The binder covered a patch on a bacterial Y-family DNA polymerase where an exposed strand edge runs beside a hydrophobic surface lined with aromatic side chains. A binder strand paired with that edge, while a helix and the following loop lay over the hydrophobic part.

Target: MPARRILCLWFPRLGAERLLRMQRGLAVGPLATLTDRGNMQVLDALSAEASRAGLRAGQPLADARAMCPDLVVRPASPVAEAAFLTWLRRWAGKFSPWVGEEPPDALVLDITGCVHLFGGETALAAQASKSSCGHALKQG

Starting 63-residue minibinder: MKKIVIERTEDHGEVEDKVAEAYDDPDAKEEIEELFSYMDIMQKDLAKNGLLLSVKFQLFVID

A model of the two together, with the target as the first chain:
Amino acid sequence: MPARRILCLWFPRLGAERLLRMQRGLAVGPLATLTDRGNMQVLDALSAEASRAGLRAGQPLADARAMCPDLVVRPASPVAEAAFLTWLRRWAGKFSPWVGEEPPDALVLDITGCVHLFGGETALAAQASKSSCGHALKQG
Amino acid sequence: MKKIVIERTEDHGEVEDKVAEAYDDPDAKEEIEELFSYMDIMQKDLAKNGLLLSVKFQLFVID
Repeated sequence: MPARRILCLWFPRLGAERLLRMQRGLAVGPLATLTDRGNMQVLDALSAEASRAGLRAGQPLADARAMCPDLVVRPASPVAEAAFLTWLRRWAGKFSPWVGEEPPDALVLDITGCVHLFGGETALAAQASKSSCGHALKQG
Repeated sequence: MKKIVIERTEDHGEVEDKVAEAYDDPDAKEEIEELFSYMDIMQKDLAKNGLLLSVKFQLFVID
């Protein structure tokens, strides 16, 4: 019997990468977003370079600066980050008619019956107007 | 209960794939190859849109 296939996408650096995506000469070095934990500012999202420098989510900003003096910091923006996740959900609709958000940083797709509709890069481009699943084009 | 079948983690050029179930079974091999191809297509499309995002894929199969 056909099993349901659920694909989860998690974007561990979503908040940092949203900022880096803007590409306005914003830092090529380590970057982190900040959020408040009581009276303390802590790191929220980390760029890959920040992680490679040994920084961790939840770490106090003061400790992070001592470890990584070149760290670029920006405030976390839950509203902007949620909007970015919604944009990613809409992008994912190219691959499945059923896409859900799992805030703050994940998507869930039901891809049952969708996989064989894509036959490589050329076929993907040619199928832009017809990229949906769930139609019974053939038995699975 | 969900079973994780495939995981792929992509983090700025570092790719790690894991298969949680044995897939030397000839009946499953073609399906697994199709699933990896599906994830590859999604990753390439994401990159084409200028989105250099770290992503972890987890595929669950539910009976």

All structures and outcomes here came from computation, not experiment. Each trial changed the binder and was compared with the reference, the best design up to that point.

## Trial 1: I41L/D45F

In the binder helix, Ile41 touched target Phe118 and Leu124, while Asp45 hydrogen-bonded to Trp91, formed a salt bridge with Lys94 and contacted Phe95. The variant ranked about the same. Both new side chains reached target Phe95, so hydrophobic packing may have offset the lost polar bonds.

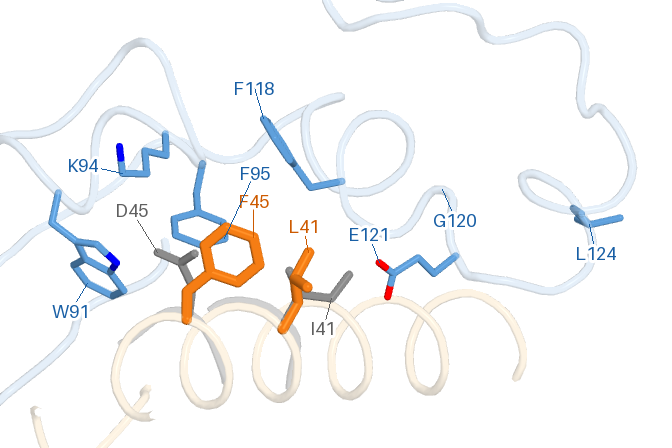
I41L/D45F near target Trp91, Lys94, Phe95 and Phe118, with old side chains gray, new ones orange and target residues blue. Here and below, any dashes link polar atoms that lie close in one sampled model; the text counts only contacts that most of the models share.

## Trial 2: L46K/D63S

Binder Leu46 rested on target Trp91, and the terminal Asp63 only grazed Ala3. The modelled interface deteriorated sharply, leaving no reliable binding pose. Putting a charge against the aromatic surface was the likelier culprit.

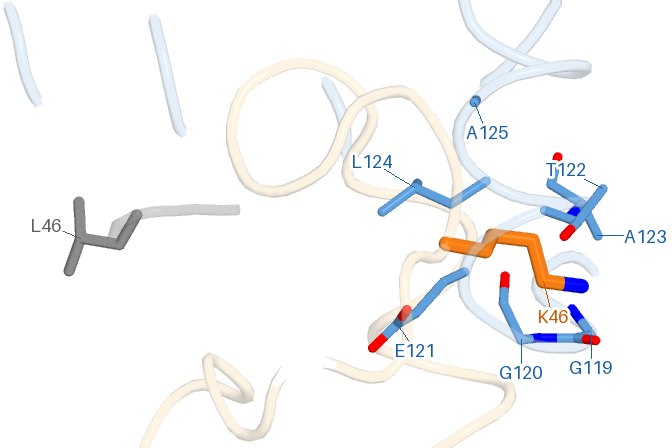
L46K laid onto the earlier pose, with target Gly119 through Ala125.

## Trial 3: H12L/D45M

Binder His12 hydrogen-bonded to target Glu17 and touched Ala48; Asp45 held Trp91 and Lys94. This pair ranked far worse. Leu12 found no stable partner, and Met45 kept only target Phe95. Losing polar bonds at both sites may have added up, since Asp45 had been replaceable in trial 1.

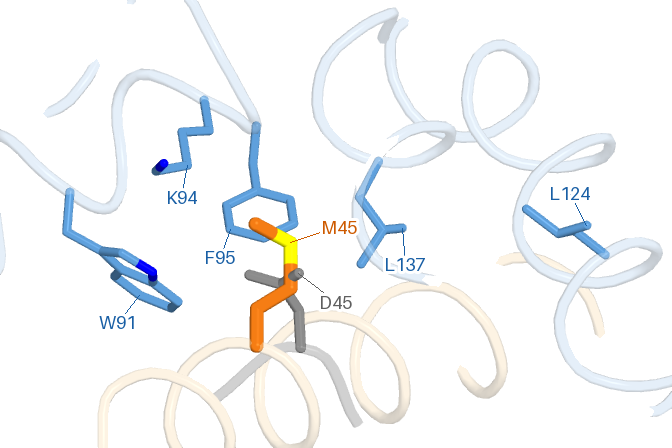
D45M near target Trp91, Lys94 and Phe95.

## Trial 4: E34R/L53N

Binder Glu34 skimmed target Val115 and His116, while loop residue Leu53 lay against Phe11, Glu17, Phe84 and Leu88. The ranking hardly moved. Arg34 reached target Gly119 and Gly120, and the Asn53 backbone bonded to Glu17. Binder Leu52 took over packing on target Phe11 and Phe84, probably compensating.

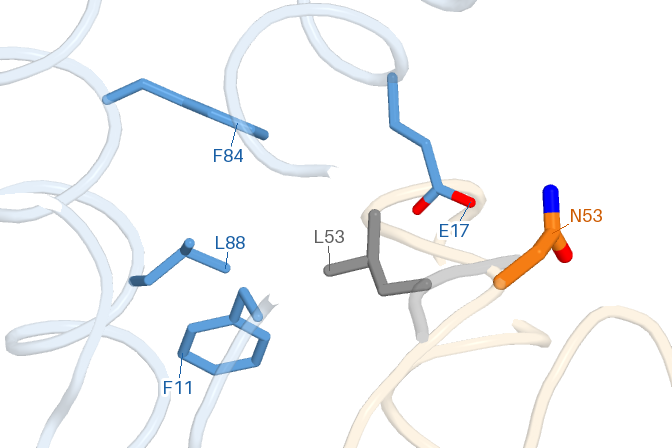
L53N among target Phe11, Glu17, Phe84 and Leu88.

## Trial 5: E31K/L53A

Binder Glu31 formed a salt bridge with target Arg5, and Leu53 occupied the patch around Phe11. The design ranked worse. The pose shifted, Lys31 scarcely met Arg5, and Ala53 made just a backbone bond to target Glu17. No neighbor filled in this time, though the charge reversal may also have hurt.

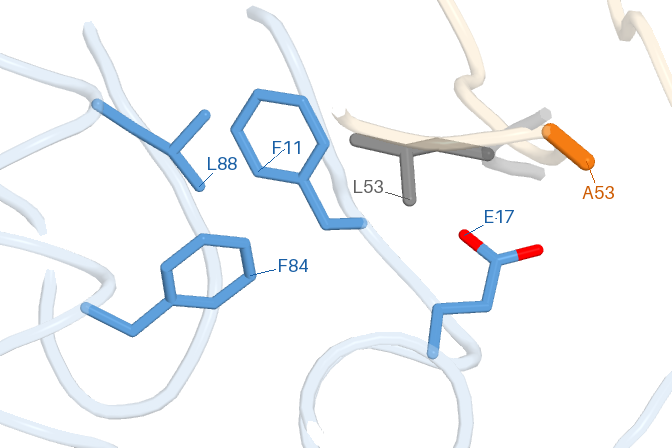
L53A with target Phe11, Glu17, Phe84 and Leu88.

## Trial 6: L46Y/L59N

Binder Leu46 contacted target Trp91, and strand residue Leu59 covered Arg5, Leu7 and Ile111. A large deterioration of the modelled interface followed. Tyr46 added target Phe11 and Leu88, but Asn59 traded its packing for a hydrogen bond to the Ile6 backbone. Crowding at 46 or lost hydrophobic cover at 59 could have been responsible.

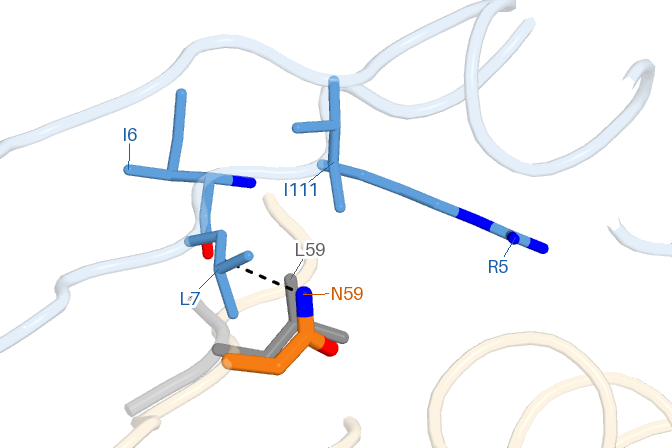
L59N beside target Arg5, Ile6, Leu7 and Ile111.

## Trial 7: F57M/F60I

On the binder's pairing strand, Phe57 sat against target Leu7 and Leu9, while Phe60 touched Cys8 and paired with the Ile6 backbone. The variant ranked far better and became the reference. Met57 retained Leu9, Ile60 retained the backbone pairing, and binder Val61 gained target Arg5. The contacts did not explain so large a gain, but flexible methionine and strand-favoring isoleucine may have fitted more easily than the rings.

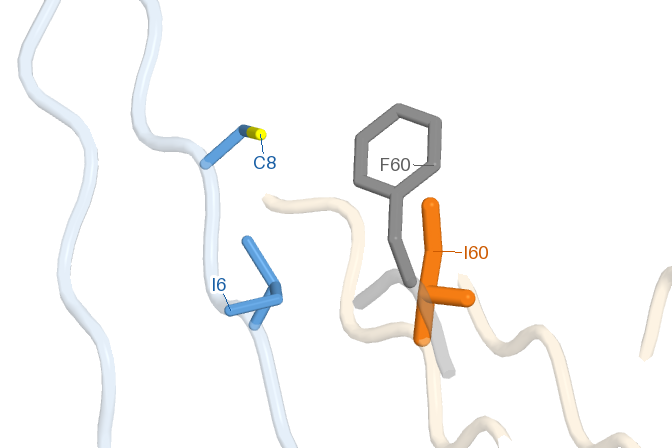
F60I next to target Ile6 and Cys8.

## Trial 8: N49R/I60D

Binder Asn49 lay on target Trp87, and Ile60 paired with Ile6. The modelled interface deteriorated. Arg49 added target Trp91 but brought positive charge close to Lys94. Asp60 preserved the pairing, although aspartate generally suits strands poorly, so either change could have contributed.

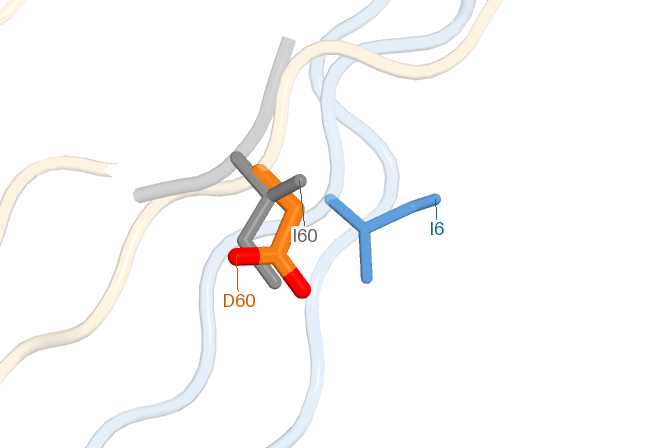
I60D opposite target Ile6.

## Trial 9: M42R/D45F

Binder Met42 nestled among target Leu7, Trp91 and Phe95, with Asp45 bonding to Trp91 and Lys94. The result ranked far worse. In a shifted pose, Arg42 had no lasting contact and Phe45 moved to target Leu88. Since D45F had been tolerated earlier, suspicion fell on the charge at hydrophobic position 42.

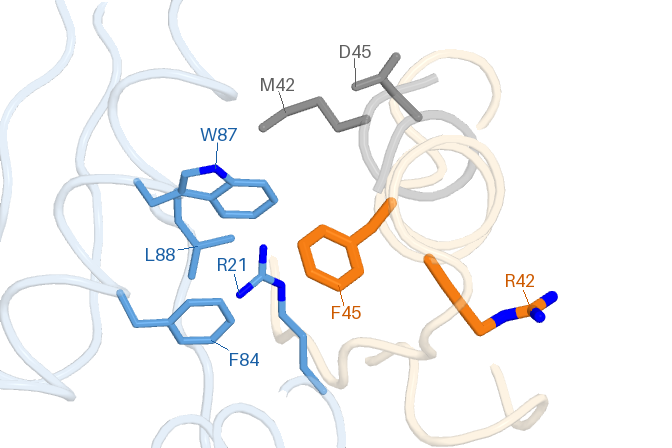
M42R/D45F, with the old binder laid onto the new pose, near target Arg21, Phe84, Trp87 and Leu88.

## Trial 10: L52N/V55I

In the binder loop, Leu52 brushed target Glu17 and Val55 contacted Leu9 and Phe11. The modelled interface improved, making this the reference. Both replacements kept the same partners. Binder Ile41 gained target Phe95 and Met42 gained Leu9 and Phe118, while binder Asp11 and His12 lost their contacts. Fuller packing by isoleucine or a better loop shape with asparagine might have helped.

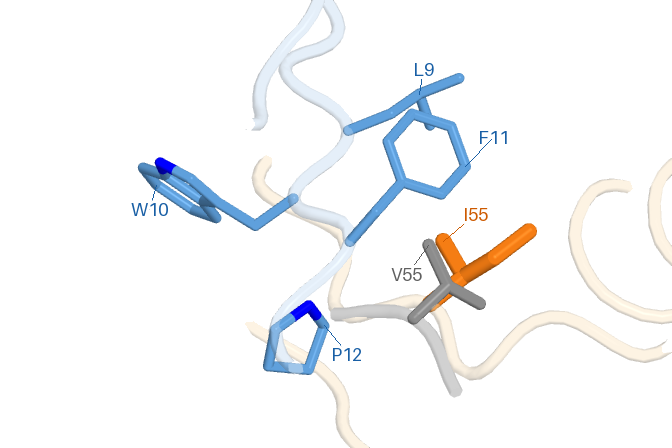
V55I beside target Leu9, Trp10, Phe11 and Pro12.

## Trial 11: E10R/L46N

Binder Glu10 now formed a salt bridge with target Arg52, and Leu46 still leaned on Trp91. The pair ranked far worse. Arg10 had no consistent partner. Asn46 stayed on Trp91, but binder Met42 lost that ring and Phe118. Charge repulsion and a polar group in the hydrophobic patch were both plausible causes.

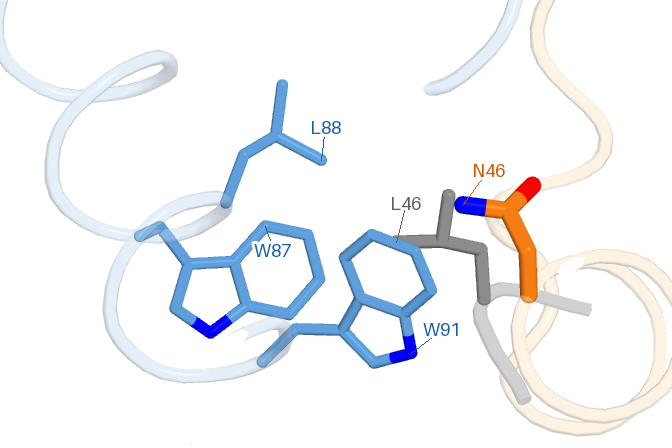
L46N near target Trp87, Leu88 and Trp91.

## Trial 12: Y38L/I62E

Binder Tyr38 touched target Phe118, and Ile62 paired with the Arg4 backbone. The modelled interface was essentially unchanged. Leu38 packed against target Phe95 instead, and Glu62 added a salt bridge to Arg4. Exposed salt bridges often contribute little because water competes for the charges.

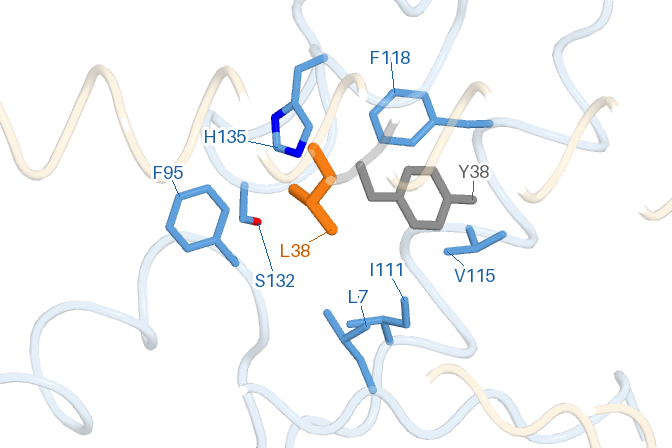
Y38L near target Leu7, Phe95, Val115 and Phe118.

## Trial 13: E10D/M42R

Binder Glu10 bridged to target Arg52, while Met42 contacted Leu9, Trp91, Phe95 and Phe118. Here the modelled interface deteriorated greatly. The pose shifted, the shorter Asp10 lost the bridge, and Arg42 kept only Trp91 and Phe95. As in trial 9, the nonpolar site probably accommodated arginine poorly.

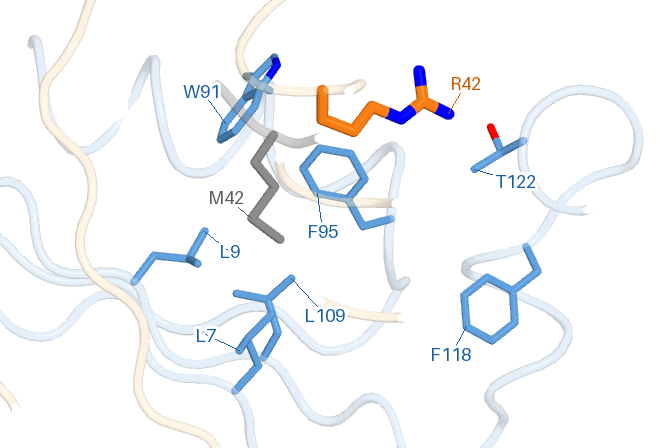
M42R among target Leu9, Trp91, Phe95 and Phe118.

## Trial 14: D11E/Y38L

Binder Asp11 had no regular partner, and Tyr38 rested on target Phe118. This design ranked level with the reference. Glu11 remained unengaged, while Leu38 touched target Phe95 and Phe118, again suggesting that a smaller hydrophobic residue sufficed.

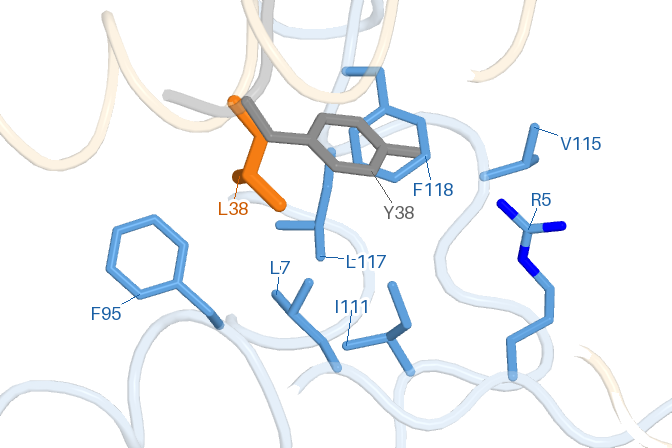
Y38L with target Leu7, Phe95 and Phe118.

## Trial 15: E10K/Q58K

Binder Glu10 paired its charge with target Arg52, and Gln58 bonded to Cys8 through the backbone. The variant ranked far worse. Lys58 maintained the pairing, but Lys10 made no steady contact. Added positive charge may have been unwelcome on this arginine-bearing surface.

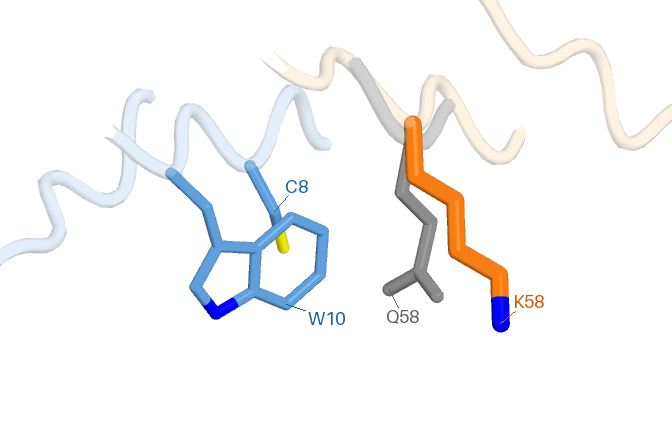
Q58K beside target Cys8 and Trp10.

## Trial 16: E10F/L53I

Binder Glu10 held target Arg52, and Leu53 covered Phe11, Phe84 and Leu88. The ranking stayed about where it was. Phe10 just brushed target Glu17 and Ala48, while Ile53 kept both phenylalanines. The salt bridge thus seemed dispensable, so its loss alone probably did not explain trials 11, 13 and 15.

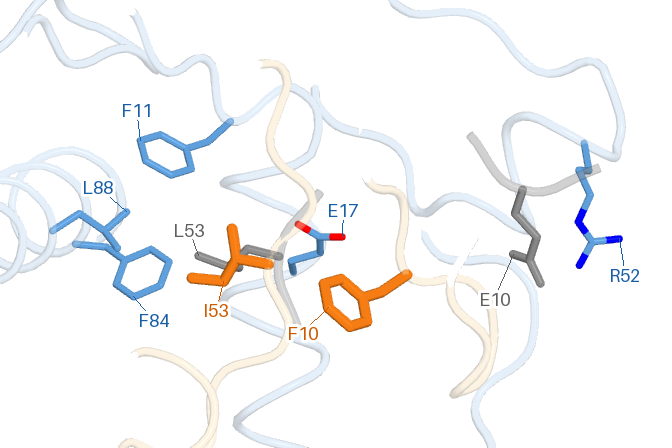
E10F/L53I with target Phe11, Glu17, Arg52, Phe84 and Leu88.

## Trial 17: N49K/L53E

Binder Asn49 contacted target Trp87, and Leu53 sat on Phe11, Phe84 and Leu88. Together the changes ranked worse. Lys49 reached target Trp91 and Arg21 but came near Lys94, like Arg49 before it. Glu53 turned toward target Arg13, Glu17, Leu20, Ser47 and Ala48. The new contacts apparently could not repay the repulsion and lost hydrophobic packing.

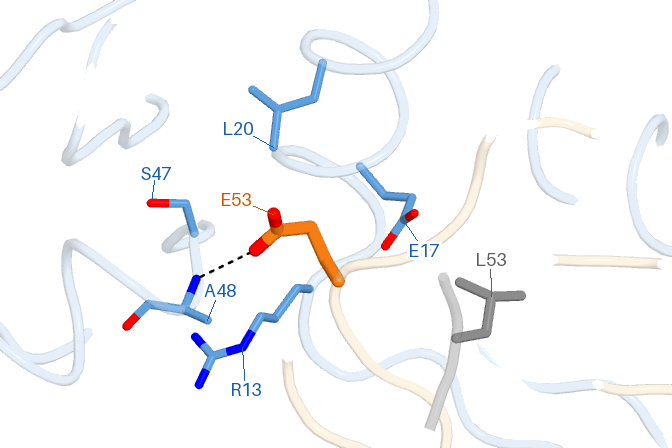
L53E, with the old binder laid onto the new pose, near target Arg13, Glu17, Leu20, Ser47 and Ala48.

## Trial 18: L35F/L46I

Binder Leu35 lightly touched target Leu7, and Leu46 lay against Trp91. The modelled interface deteriorated. Phe35 packed against Leu7 and Ile46 kept Trp91, but the pose shifted, and binder Ile41 and Met42 lost target Phe95 and Phe118, respectively. Extra bulk or isoleucine's branching may have unseated the helix.

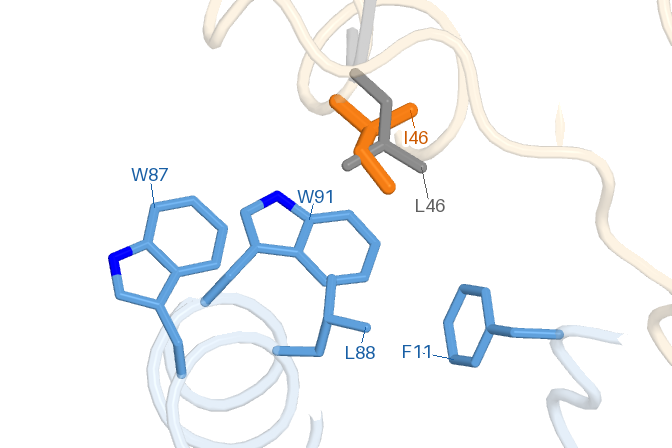
L46I near target Phe11, Trp87, Leu88 and Trp91.

## What this target wants

The best design came from trial 10 and carried L52N/V55I/F57M/F60I. It ranked far better than the start, with a confidently predicted interface.

Final sequence: MKKIVIERTEDHGEVEDKVAEAYDDPDAKEEIEELFSYMDIMQKDLAKNGLNLSIKMQLIVID

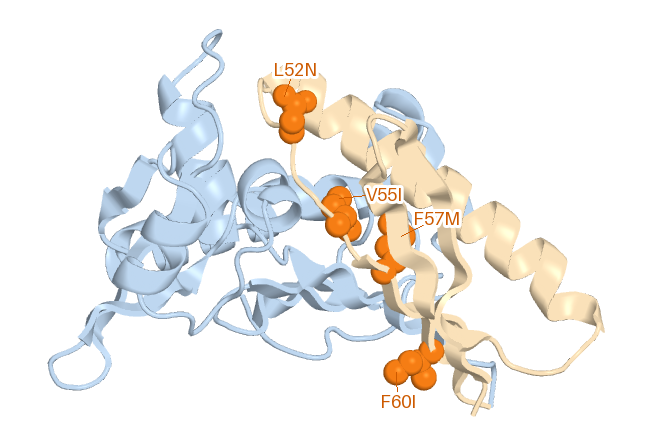
The final complex, with the target pale blue, the binder pale orange and changed side chains as orange spheres.

The predictions favored a binder strand whose residues 56, 58, 60 and 62 paired with the backbone of target Trp10, Cys8, Ile6 and Arg4. Methionine at 57 with isoleucine at 60 beat the phenylalanines, and Ile55, introduced with Asn52, covered target Leu9 and Phe11.

They also favored nonpolar side chains over the target's aromatic surface: binder Met42 on Trp91, Phe95 and Phe118, Leu46 on Trp91, and leucine or isoleucine at 53 on Phe11 and Phe84. Every variant replacing Leu46 ranked worse, although each carried a second change. Binder position 38 accepted tyrosine or leucine, and the salt bridges from Glu10 and Asp45 could each be traded for phenylalanine.

The predictions disfavored charge at binder positions 42, 46 and 53, and positive residues at 10 and 49, near target Arg52 and Lys94. Because all changes came in pairs, these preferences for individual positions remained inferences.